Antibody Fv replacements on the helical face of a CopG-family protein

The binder covered a helical surface of a CopG-family ribbon-helix-helix protein from Sporolituus thermophilus, where aromatic and aliphatic side chains lay among charged and polar ones. All structures and binding outcomes described here were computed, not measured.

Target sequence: MEEKVSFRVTAEQKNRLMRLADLTNKSLSDYARDAALSFSTNCDSDFAKIEKITNDILADIIYIKKFQYVVTRLALFIVNEYTKDSKKTMEYFHEILADANEKFDEKGE

Starting Fv: VH: EVQLVESGGGLVQPGGSLRLSCAASGFKIRDYDSTWVRQAPGKGLEWVSVINIFGVIDYADSVKGRFTISRHNSKNTLFLQMNSLRAEDTAVYYCARDGLWGPMDVWGQGTTVTVSS VL: DIQMTQSPSSLSASVGDRVTITCRASQSVLKFLNWYQQKPGKAPKLLIFAADNLETGAPSRFSGSGSGTDFTLTISSLQPEDFATYYCQQHDLLGYSTFGQGTKLEIK

Co-folded model of the target and the binder:
């Protein structure tokens, strides 16, 4: 024996559901049942896709940060070979970094 | 003025856990690479872990998967979470400020970790 | 991993001697090589950074040289306070770091 599930909708909502059911060549009841039962499956699939995308983005961010560190140190090496003053170059970089970090924090507020 | 102070060392059984802290003063730890270095009794210096100016983390192979470095910029404090401790982890643990060329120009006094039954 | 080999492991010398300690890397570290002094019961102290730059406050009798794989630390005229253990240290371009095994400098 089949069981019945029912719920109230506005006239606008009913018309929208009827149009969607017609577009998929289903009765109103068949459309509503199929949509409700597939919702949790679609949510699980969406979460899996979001998790993968998030992990891929995090991996790319880590790679970019590693590359940024390498470029920073190579730039420092090049500047040092030009100036021949490693102490001043190191101090100047740390002053610039501290100022940039402070400004990033201010803009984040 | 510029100072690092370690804490959290102690006696622990094999398989146990400890969390080391390193409080910085006179500078912001966000602006430098931050490093843990250890020294077993009568032995040389061993690099343990780093968190660099861009937040990239690395570990010595001997501690990978067991230790976790973290940096809390608002507290100006570096941490080392040590899990699954072994006898060979017994050492004095130093935190150090690490410059762009990789020099550790500021060191803490060290905190002693002893792992024994 | 980059291996750092210091030579000699220990050295006996007299006050006033010129002392040379060497450090060899298994692959080029450019000039990313630092030298530390450690006295018993104390934290290490930076002496030389970027191969040949004397740290502020370090005595001028200390000097460093080298690039690539071969580096030296030189003490021009040994003083009583220089008896300590010396470490070289590299910091690779990807953030990994290693120390040499150390050179213990003792009074003769």
């Amino acid at each position: 024996m089949e069981e019945k599930v029912s719920f109230r909708v506005t006239a606008e909502q009913k018309n929208r559901l009827m149009r969607l059911a017609d577009l998929t060549n289903k009765s109103l009841s068949d459309y509503a049942r199929d949509a409700a039962l597939s919702f949790s499956t679609n949510c699980d699939s969406d979460f899996a896709k979001i998790e993968k995308i998030t992990n891929d983005i995090l991996a790319d961010i880590i790679y970019i940060k590693k590359f940024q560190y390498v470029v920073t140190r190579l730039a420092l090496f090049i500047v040092n070979e030009y100036t021949k003053d490693s102490k001043k170059t190191m101090e100047y970089f740390h002053e610039i970094l501290a100022d940039a970090n402070e400004k990033f924090d201010e803009k984040g507020e | 003025e510029v100072q690092l102070v370690e804490s959290g060392g102690g006696l622990v059984q094999p398989g146990g856990s400890l969390r080391l802290s390193c409080a910085a003063s006179g500078f912001k730890i966000r602006d430098y690479d931050s490093t843990w270095v250890r020294q077993a009794p009568g032995k040389g210096l061993e690099w343990v872990s780093v968190i660099n100016i861009f937040g990239v983390i690395d570990y010595a192979d001997s501690v990978k998967g067991r230790f976790t470095i973290s940096r809390h910029n608002s507290k100006n404090t570096l941490f080392l979470q040590m899990n699954s401790l072994r006898a060979e982890d017994t050492a004095v643990y130093y935190c150090a400020r690490d410059g762009l060329w990789g020099p550790m120009d500021v060191w803490g006094q060290g905190t002693t970790v002893t792992v024994s039954s | 991993d980059i291996q750092m080999t210091q030579s000699p492991s220990s050295l006996s010398a007299s006050v006033g001697d010129r002392v040379t300690i060497t450090c060899r890397a298994s692959q080029s570290v450019l000039k990313f090589l630092n030298w530390y002094q450690q006295k018993p019961g104390k934290a290490p102290k930076l002496l030389i950074f970027a191969a040949d730059n004397l740290e502020t406050g370090a005595p001028s009798r200390f000097s460093g040289s080298g690039s690539g794989t071969d580096f030296t630390l030189t003490i021009s005229s040994l003083q009583p306070e220089d008896f300590a253990t010396y470490y070289c240290q590299q910091h690779d371009l990807l953030g990994y770091s290693t120390f040499g095994q150390g050179t213990k400098l003792e009074i003769k």

Numbering is sequential along each chain, without an antibody scheme. Binder residues are marked VH or VL; unmarked residues belong to the target. Each step was compared with the template, the best design up to that point.

The first step was VH Asp33Glu/VL Asp92Glu. VH Asp33 in CDR-H1 hydrogen-bonded to and rested against Tyr69, while the backbone of VL Asp92 in CDR-L3 bonded to Arg73. The pair was predicted to weaken binding, and no reliable complex emerged. Both replacements kept the charge, so added length may have been the difficulty at either site.

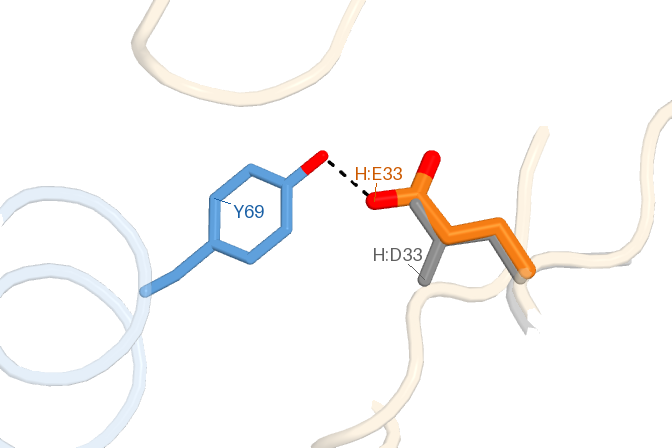
VH Asp33Glu beside Tyr69, with the old side chain gray, the new one orange and target residues blue. These views use one predicted model apiece and draw its polar contacts as dashes; the text counts only contacts that most of the models share.

Step two combined VH Asn52Met/Pro103Phe. VH Asn52 in CDR-H2 lay against Tyr69, and VH Pro103 in CDR-H3 against Met90. The calculation disfavored the pair and could not place the Fv with confidence. Larger hydrophobic side chains may have crowded either site.

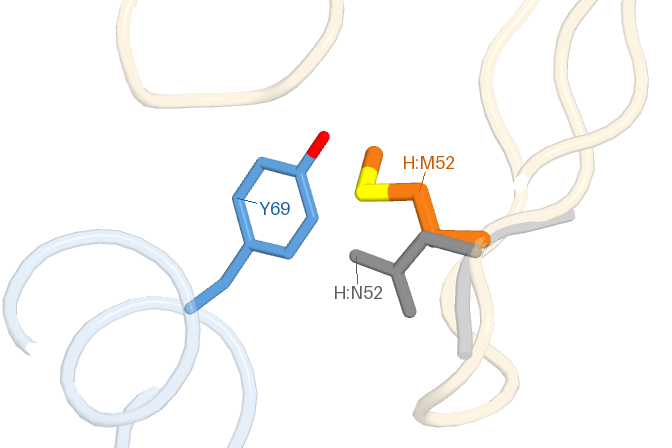
VH Asn52Met beside Tyr69.

In step three, VH Asp31Asn/Asn52His, the CDR-H2 contact with Tyr69 was varied again. VH Asp31 in CDR-H1 touched Ala98, hydrogen-bonded to Asn101 and reached His94 through its backbone. Predicted binding was reduced. With no dependable model, the cause remained uncertain, though a histidine ring might fit poorly beside Tyr69.

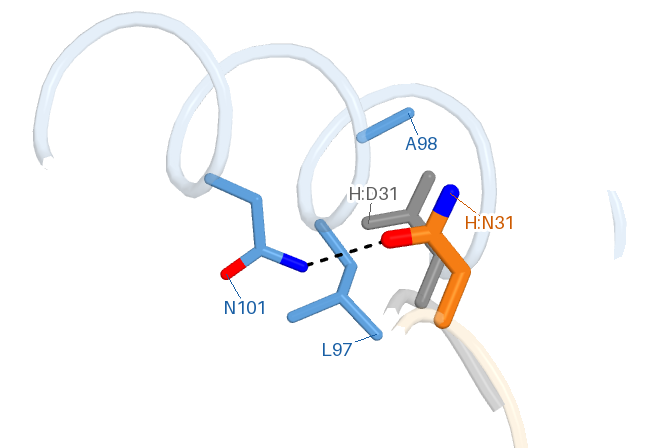
VH Asp31Asn near Leu97, Ala98 and Asn101.

Step four introduced VH Asp98Thr/VL Asn53Ser. VH Asp98 in CDR-H3 had no stable target contact, and VL Asn53 in CDR-L2 hydrogen-bonded to Ser86. The modelled interface improved, and this design became the template. The serine kept that bond, and the threonine still made no lasting contact. Elsewhere, VH Phe54 reached Leu97, and VH Leu100 gained packing and a backbone bond with His94. The loops may have settled differently, but neither replacement could be credited alone.

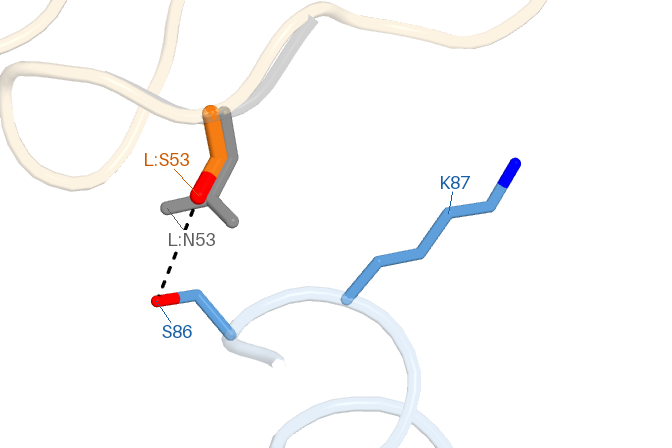
VL Asn53Ser near Ser86 and Lys87.

Step five was VH Val56Leu/VL Phe49Leu. VH Val56 in CDR-H2 leaned on Lys65 and Lys66, and the framework residue VL Phe49 covered Ser86, Lys87 and Met90. The pair was predicted to be tolerated, with no clear gain, so the template stayed. VH Leu56 additionally reached Ile62, while VL Leu49 retained only Lys87. VH Phe54 lost Leu97, but contacts appeared at Leu76, Phe77 and Ser86, so gains and losses may have cancelled.

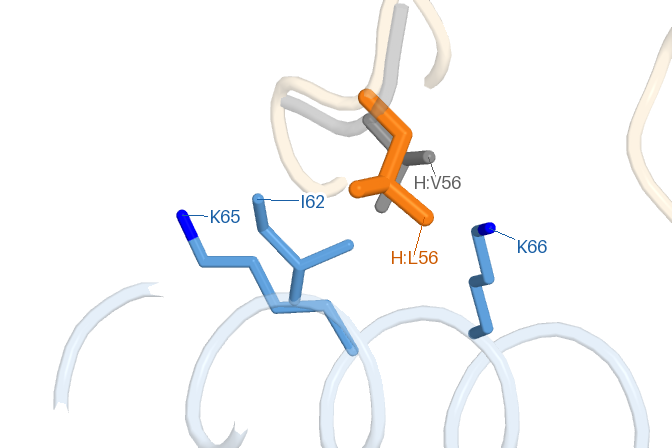
VH Val56Leu near Ile62, Lys65 and Lys66.

Step six, VL Gly95Val, changed a CDR-L3 glycine that only grazed Tyr69 and Arg73. It was predicted to be damaging. The valine did rest on Tyr69, but VH Phe54 lost Leu97. A branched side chain may have restricted the loop or shifted the Fv, outweighing the added contact.

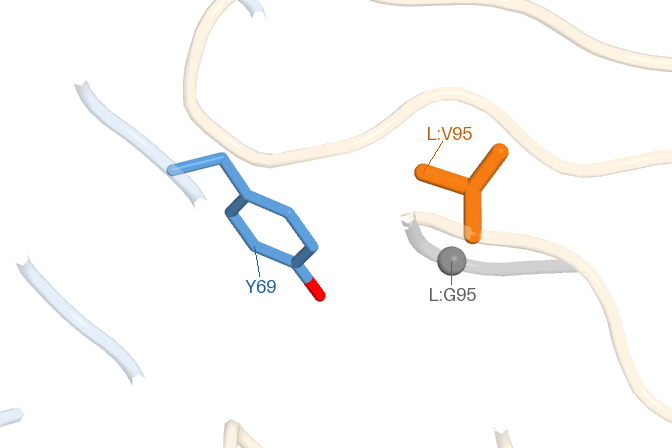
VL Gly95Val beside Tyr69.

Step seven paired VH Phe54Gln/VL Phe32Asp. The CDR-H2 phenylalanine lay across Gln68, Tyr69 and Leu97, and the CDR-L1 phenylalanine against Arg73. Predicted binding was greatly reduced, with no credible docked arrangement. Losing two aromatic faces probably removed useful packing, for which a negative charge near Arg73 did not appear to compensate.

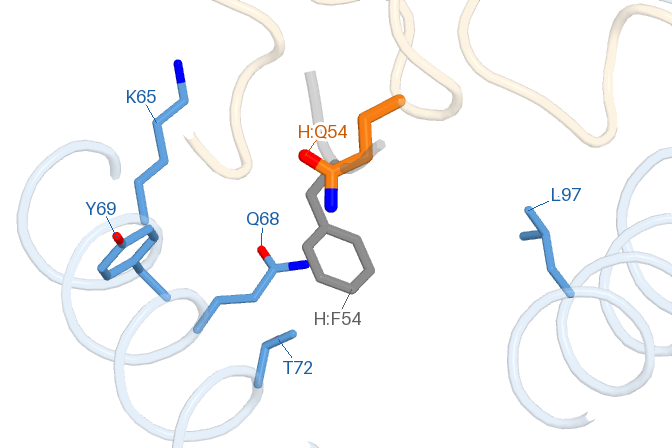
VH Phe54Gln near Gln68, Tyr69 and Leu97.

Step eight was VL His91Ser alone. This CDR-L3 histidine pressed against Tyr69 and Arg73, hydrogen-bonding to the arginine through both side chain and backbone. The replacement was predicted to strengthen binding and entered the template. Serine kept only a hydrogen bond to Arg73. Contacts alone did not explain the gain, but a small hydroxyl side chain may have left the arginine more room.

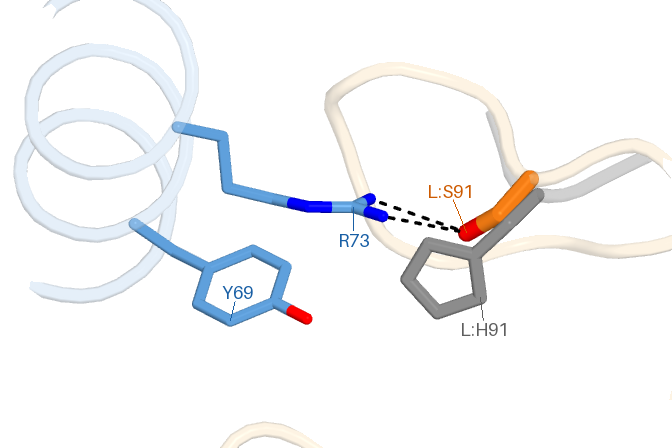
VL His91Ser near Tyr69 and Arg73.

Step nine brought VH Tyr32Phe/Asn52Asp with VL Phe49Trp. The original residues sat against His94, Tyr69 and the Ser86/Lys87/Met90 patch, respectively. The calculation strongly disfavored the combination and yielded no trustworthy complex. A lost hydroxyl, a new charge near VH Asp33 or an oversized framework ring could each have contributed.

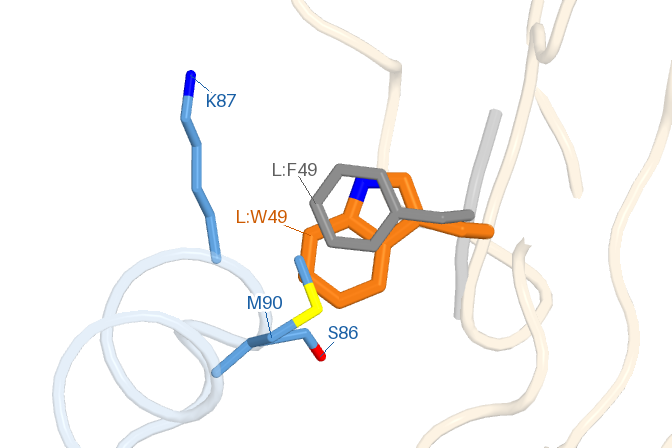
VL Phe49Trp near Ser86, Lys87 and Met90.

In step ten, VH Arg30Ser/Phe54Val, the CDR-H1 arginine had touched Asn101 and formed a salt bridge with Asp105, while the phenylalanine had covered Gln68, Tyr69 and Leu97. The modelled interface deteriorated. The serine made only a backbone bond to Asn101, and the valine met Lys65 and Tyr69. VH Leu100 picked up Leu97, but VH Asp31 lost its bond to Asn101. Losing the charge pair, the ring or both plausibly accounted for the decline.

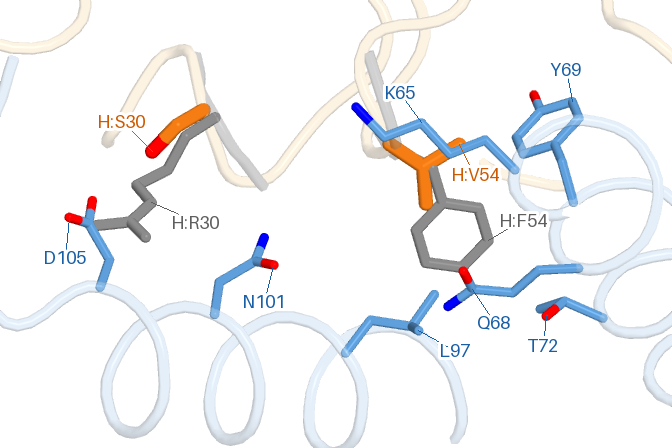
VH Arg30Ser/Phe54Val near Tyr69, Leu97, Asn101 and Asp105.

Step eleven combined VH Asp31Asn/Gly99Thr/Pro103Asp. VH Asp31 engaged His94, Ala98 and Asn101; in CDR-H3, VH Gly99 skimmed Met90 and His94, and VH Pro103 touched Met90. The set was predicted to be advantageous and formed the new template. The asparagine preserved the aspartate's contacts, the threonine settled against Met90 and His94, and VH Asp103 had no persistent partner. VH Trp101 lost Phe77, and VL Phe49 lost Met90. Filling the space beside the glycine may have helped, although it was not tested alone. The asparagine's presence here also pointed toward VH Asn52His as the likelier problem in step three.

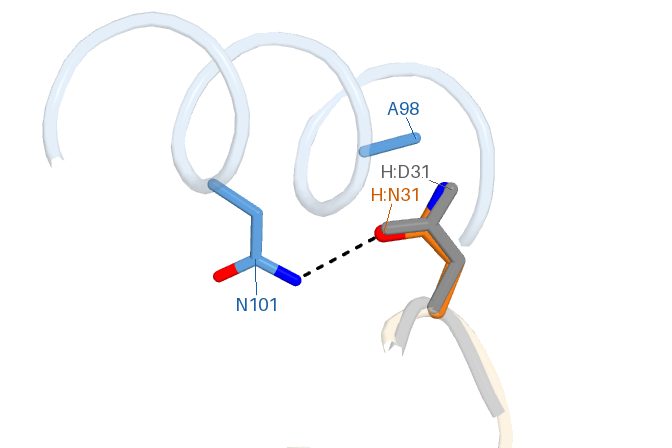
VH Asp31Asn near Ala98 and Asn101.

Step twelve, VH Trp101Tyr, replaced a CDR-H3 tryptophan that spanned Leu76, Asn80, Ser86 and Met90 and hydrogen-bonded to the Ser86 backbone. Predicted binding was reduced, and the template was kept. Tyrosine retained most of these contacts and added a hydrogen bond to Asn80 and another, through its backbone, to Arg73. The broader indole probably filled this partly hydrophobic site better.

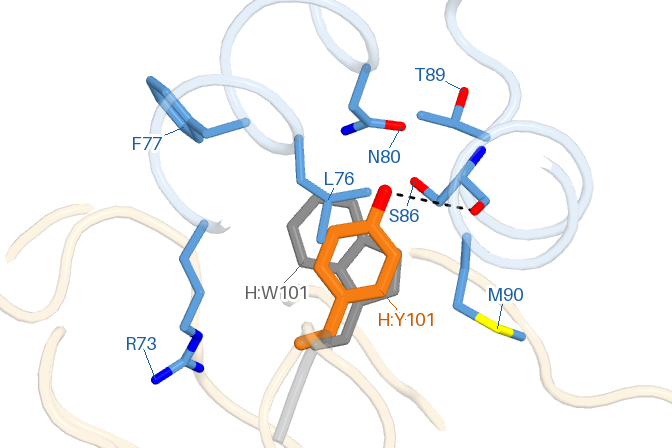
VH Trp101Tyr among Arg73, Leu76, Asn80, Ser86 and Met90.

Step thirteen was VH Asn31Arg/Tyr32Val. The asparagine contacted His94, Ala98 and Asn101, and the tyrosine lay on His94. The pair was disfavored by the calculation. Arginine formed salt bridges with Glu95 and Glu102 but gave up the Asn101 bond, and valine scarcely reached His94. VH Ile53 lost Tyr69, while VH Leu100 exchanged Thr72 for Leu97. Exposed charge pairs apparently did not repay the lost close contacts.

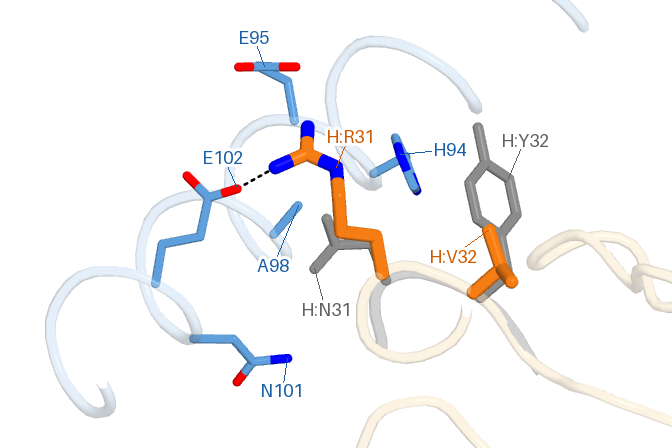
VH Asn31Arg/Tyr32Val near His94, Glu95, Asn101 and Glu102.

Step fourteen, VL Ala50Leu, enlarged a CDR-L2 residue that just brushed Ser86. It was predicted to weaken binding. Leucine made only marginal contact with Asn80 and Ser86. VH Phe54 lost Leu97, and VH Leu100 left His94 for Tyr69 and Arg73, while VH Ile53 gained Phe93. Extra bulk at this polar edge may have shifted the whole Fv.

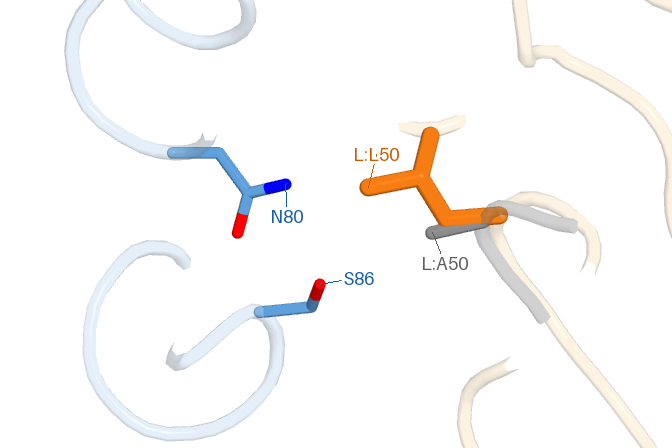
VL Ala50Leu near Asn80 and Ser86.

Step fifteen joined VH Thr99Ala/Leu100Phe with VL Ser91Ala. The threonine touched Met90 and His94; the leucine nestled against Thr72, Phe93 and His94, with backbone bonds to Arg73 and His94; and the serine bonded to Arg73. The combination was predicted to be damaging. VH Ala99 kept only Met90, and VL Ala91 hardly met Arg73. VH Phe100 gained Met90 and Leu97 but lost Thr72 and the His94 bond. VH Asn31, VH Phe54 and VL Ser53 also lost contacts, suggesting a wider disturbance that could not be assigned to one replacement.

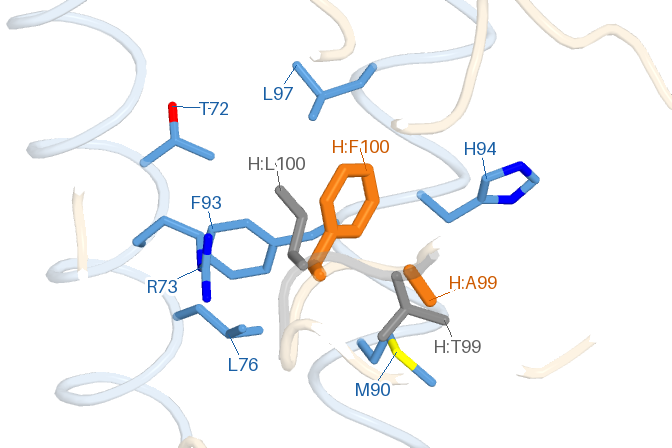
VH Thr99Ala/Leu100Phe near Thr72, Arg73, Met90, Phe93 and His94.

The best design came from step eleven and carried VH Asp31Asn/Asp98Thr/Gly99Thr/Pro103Asp and VL Asn53Ser/His91Ser. Its predicted binding was much improved over the start, with moderate confidence in the modelled interface.

Final Fv: VH: EVQLVESGGGLVQPGGSLRLSCAASGFKIRNYDSTWVRQAPGKGLEWVSVINIFGVIDYADSVKGRFTISRHNSKNTLFLQMNSLRAEDTAVYYCARTTLWGDMDVWGQGTTVTVSS VL: DIQMTQSPSSLSASVGDRVTITCRASQSVLKFLNWYQQKPGKAPKLLIFAADSLETGAPSRFSGSGSGTDFTLTISSLQPEDFATYYCQQSDLLGYSTFGQGTKLEIK

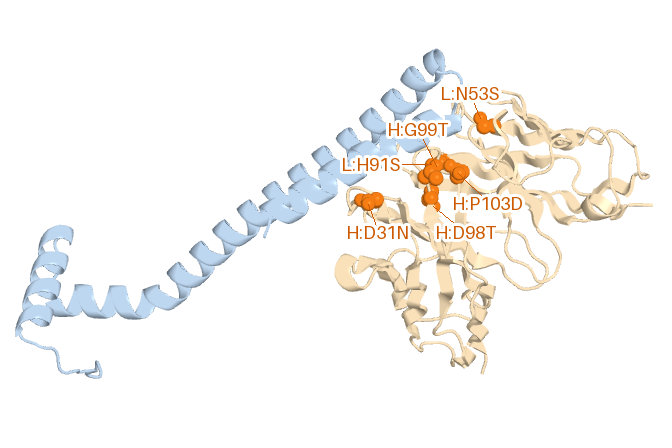
The final complex, with the target pale blue, the binder pale orange and side chains differing from the start as orange spheres.

The predictions favored close packing by CDR-H3, with tryptophan at VH 101 over Leu76 and Met90, leucine at VH 100 against Phe93 and His94, and threonine at VH 99. Around Tyr69, the preferred design kept short polar residues at VH 33 and 52, with VH Ile53 and Phe54 extending to Leu97. Arg73 was best met by a small hydroxyl at VL 91, alongside VL Phe32 and the VL Asp92 backbone. VH Asn31 and Tyr32 covered the stretch from His94 to Asn101, and VL Ser53 bonded to Ser86. The calculations argued against added bulk at VL 50 and 95 and a smaller ring at VH 101. Less directly, since these came in combinations, they discouraged replacing VH Asn52, removing the aromatic rings at VH 54, VH 32 and VL 32, or trading close packing for exposed salt bridges.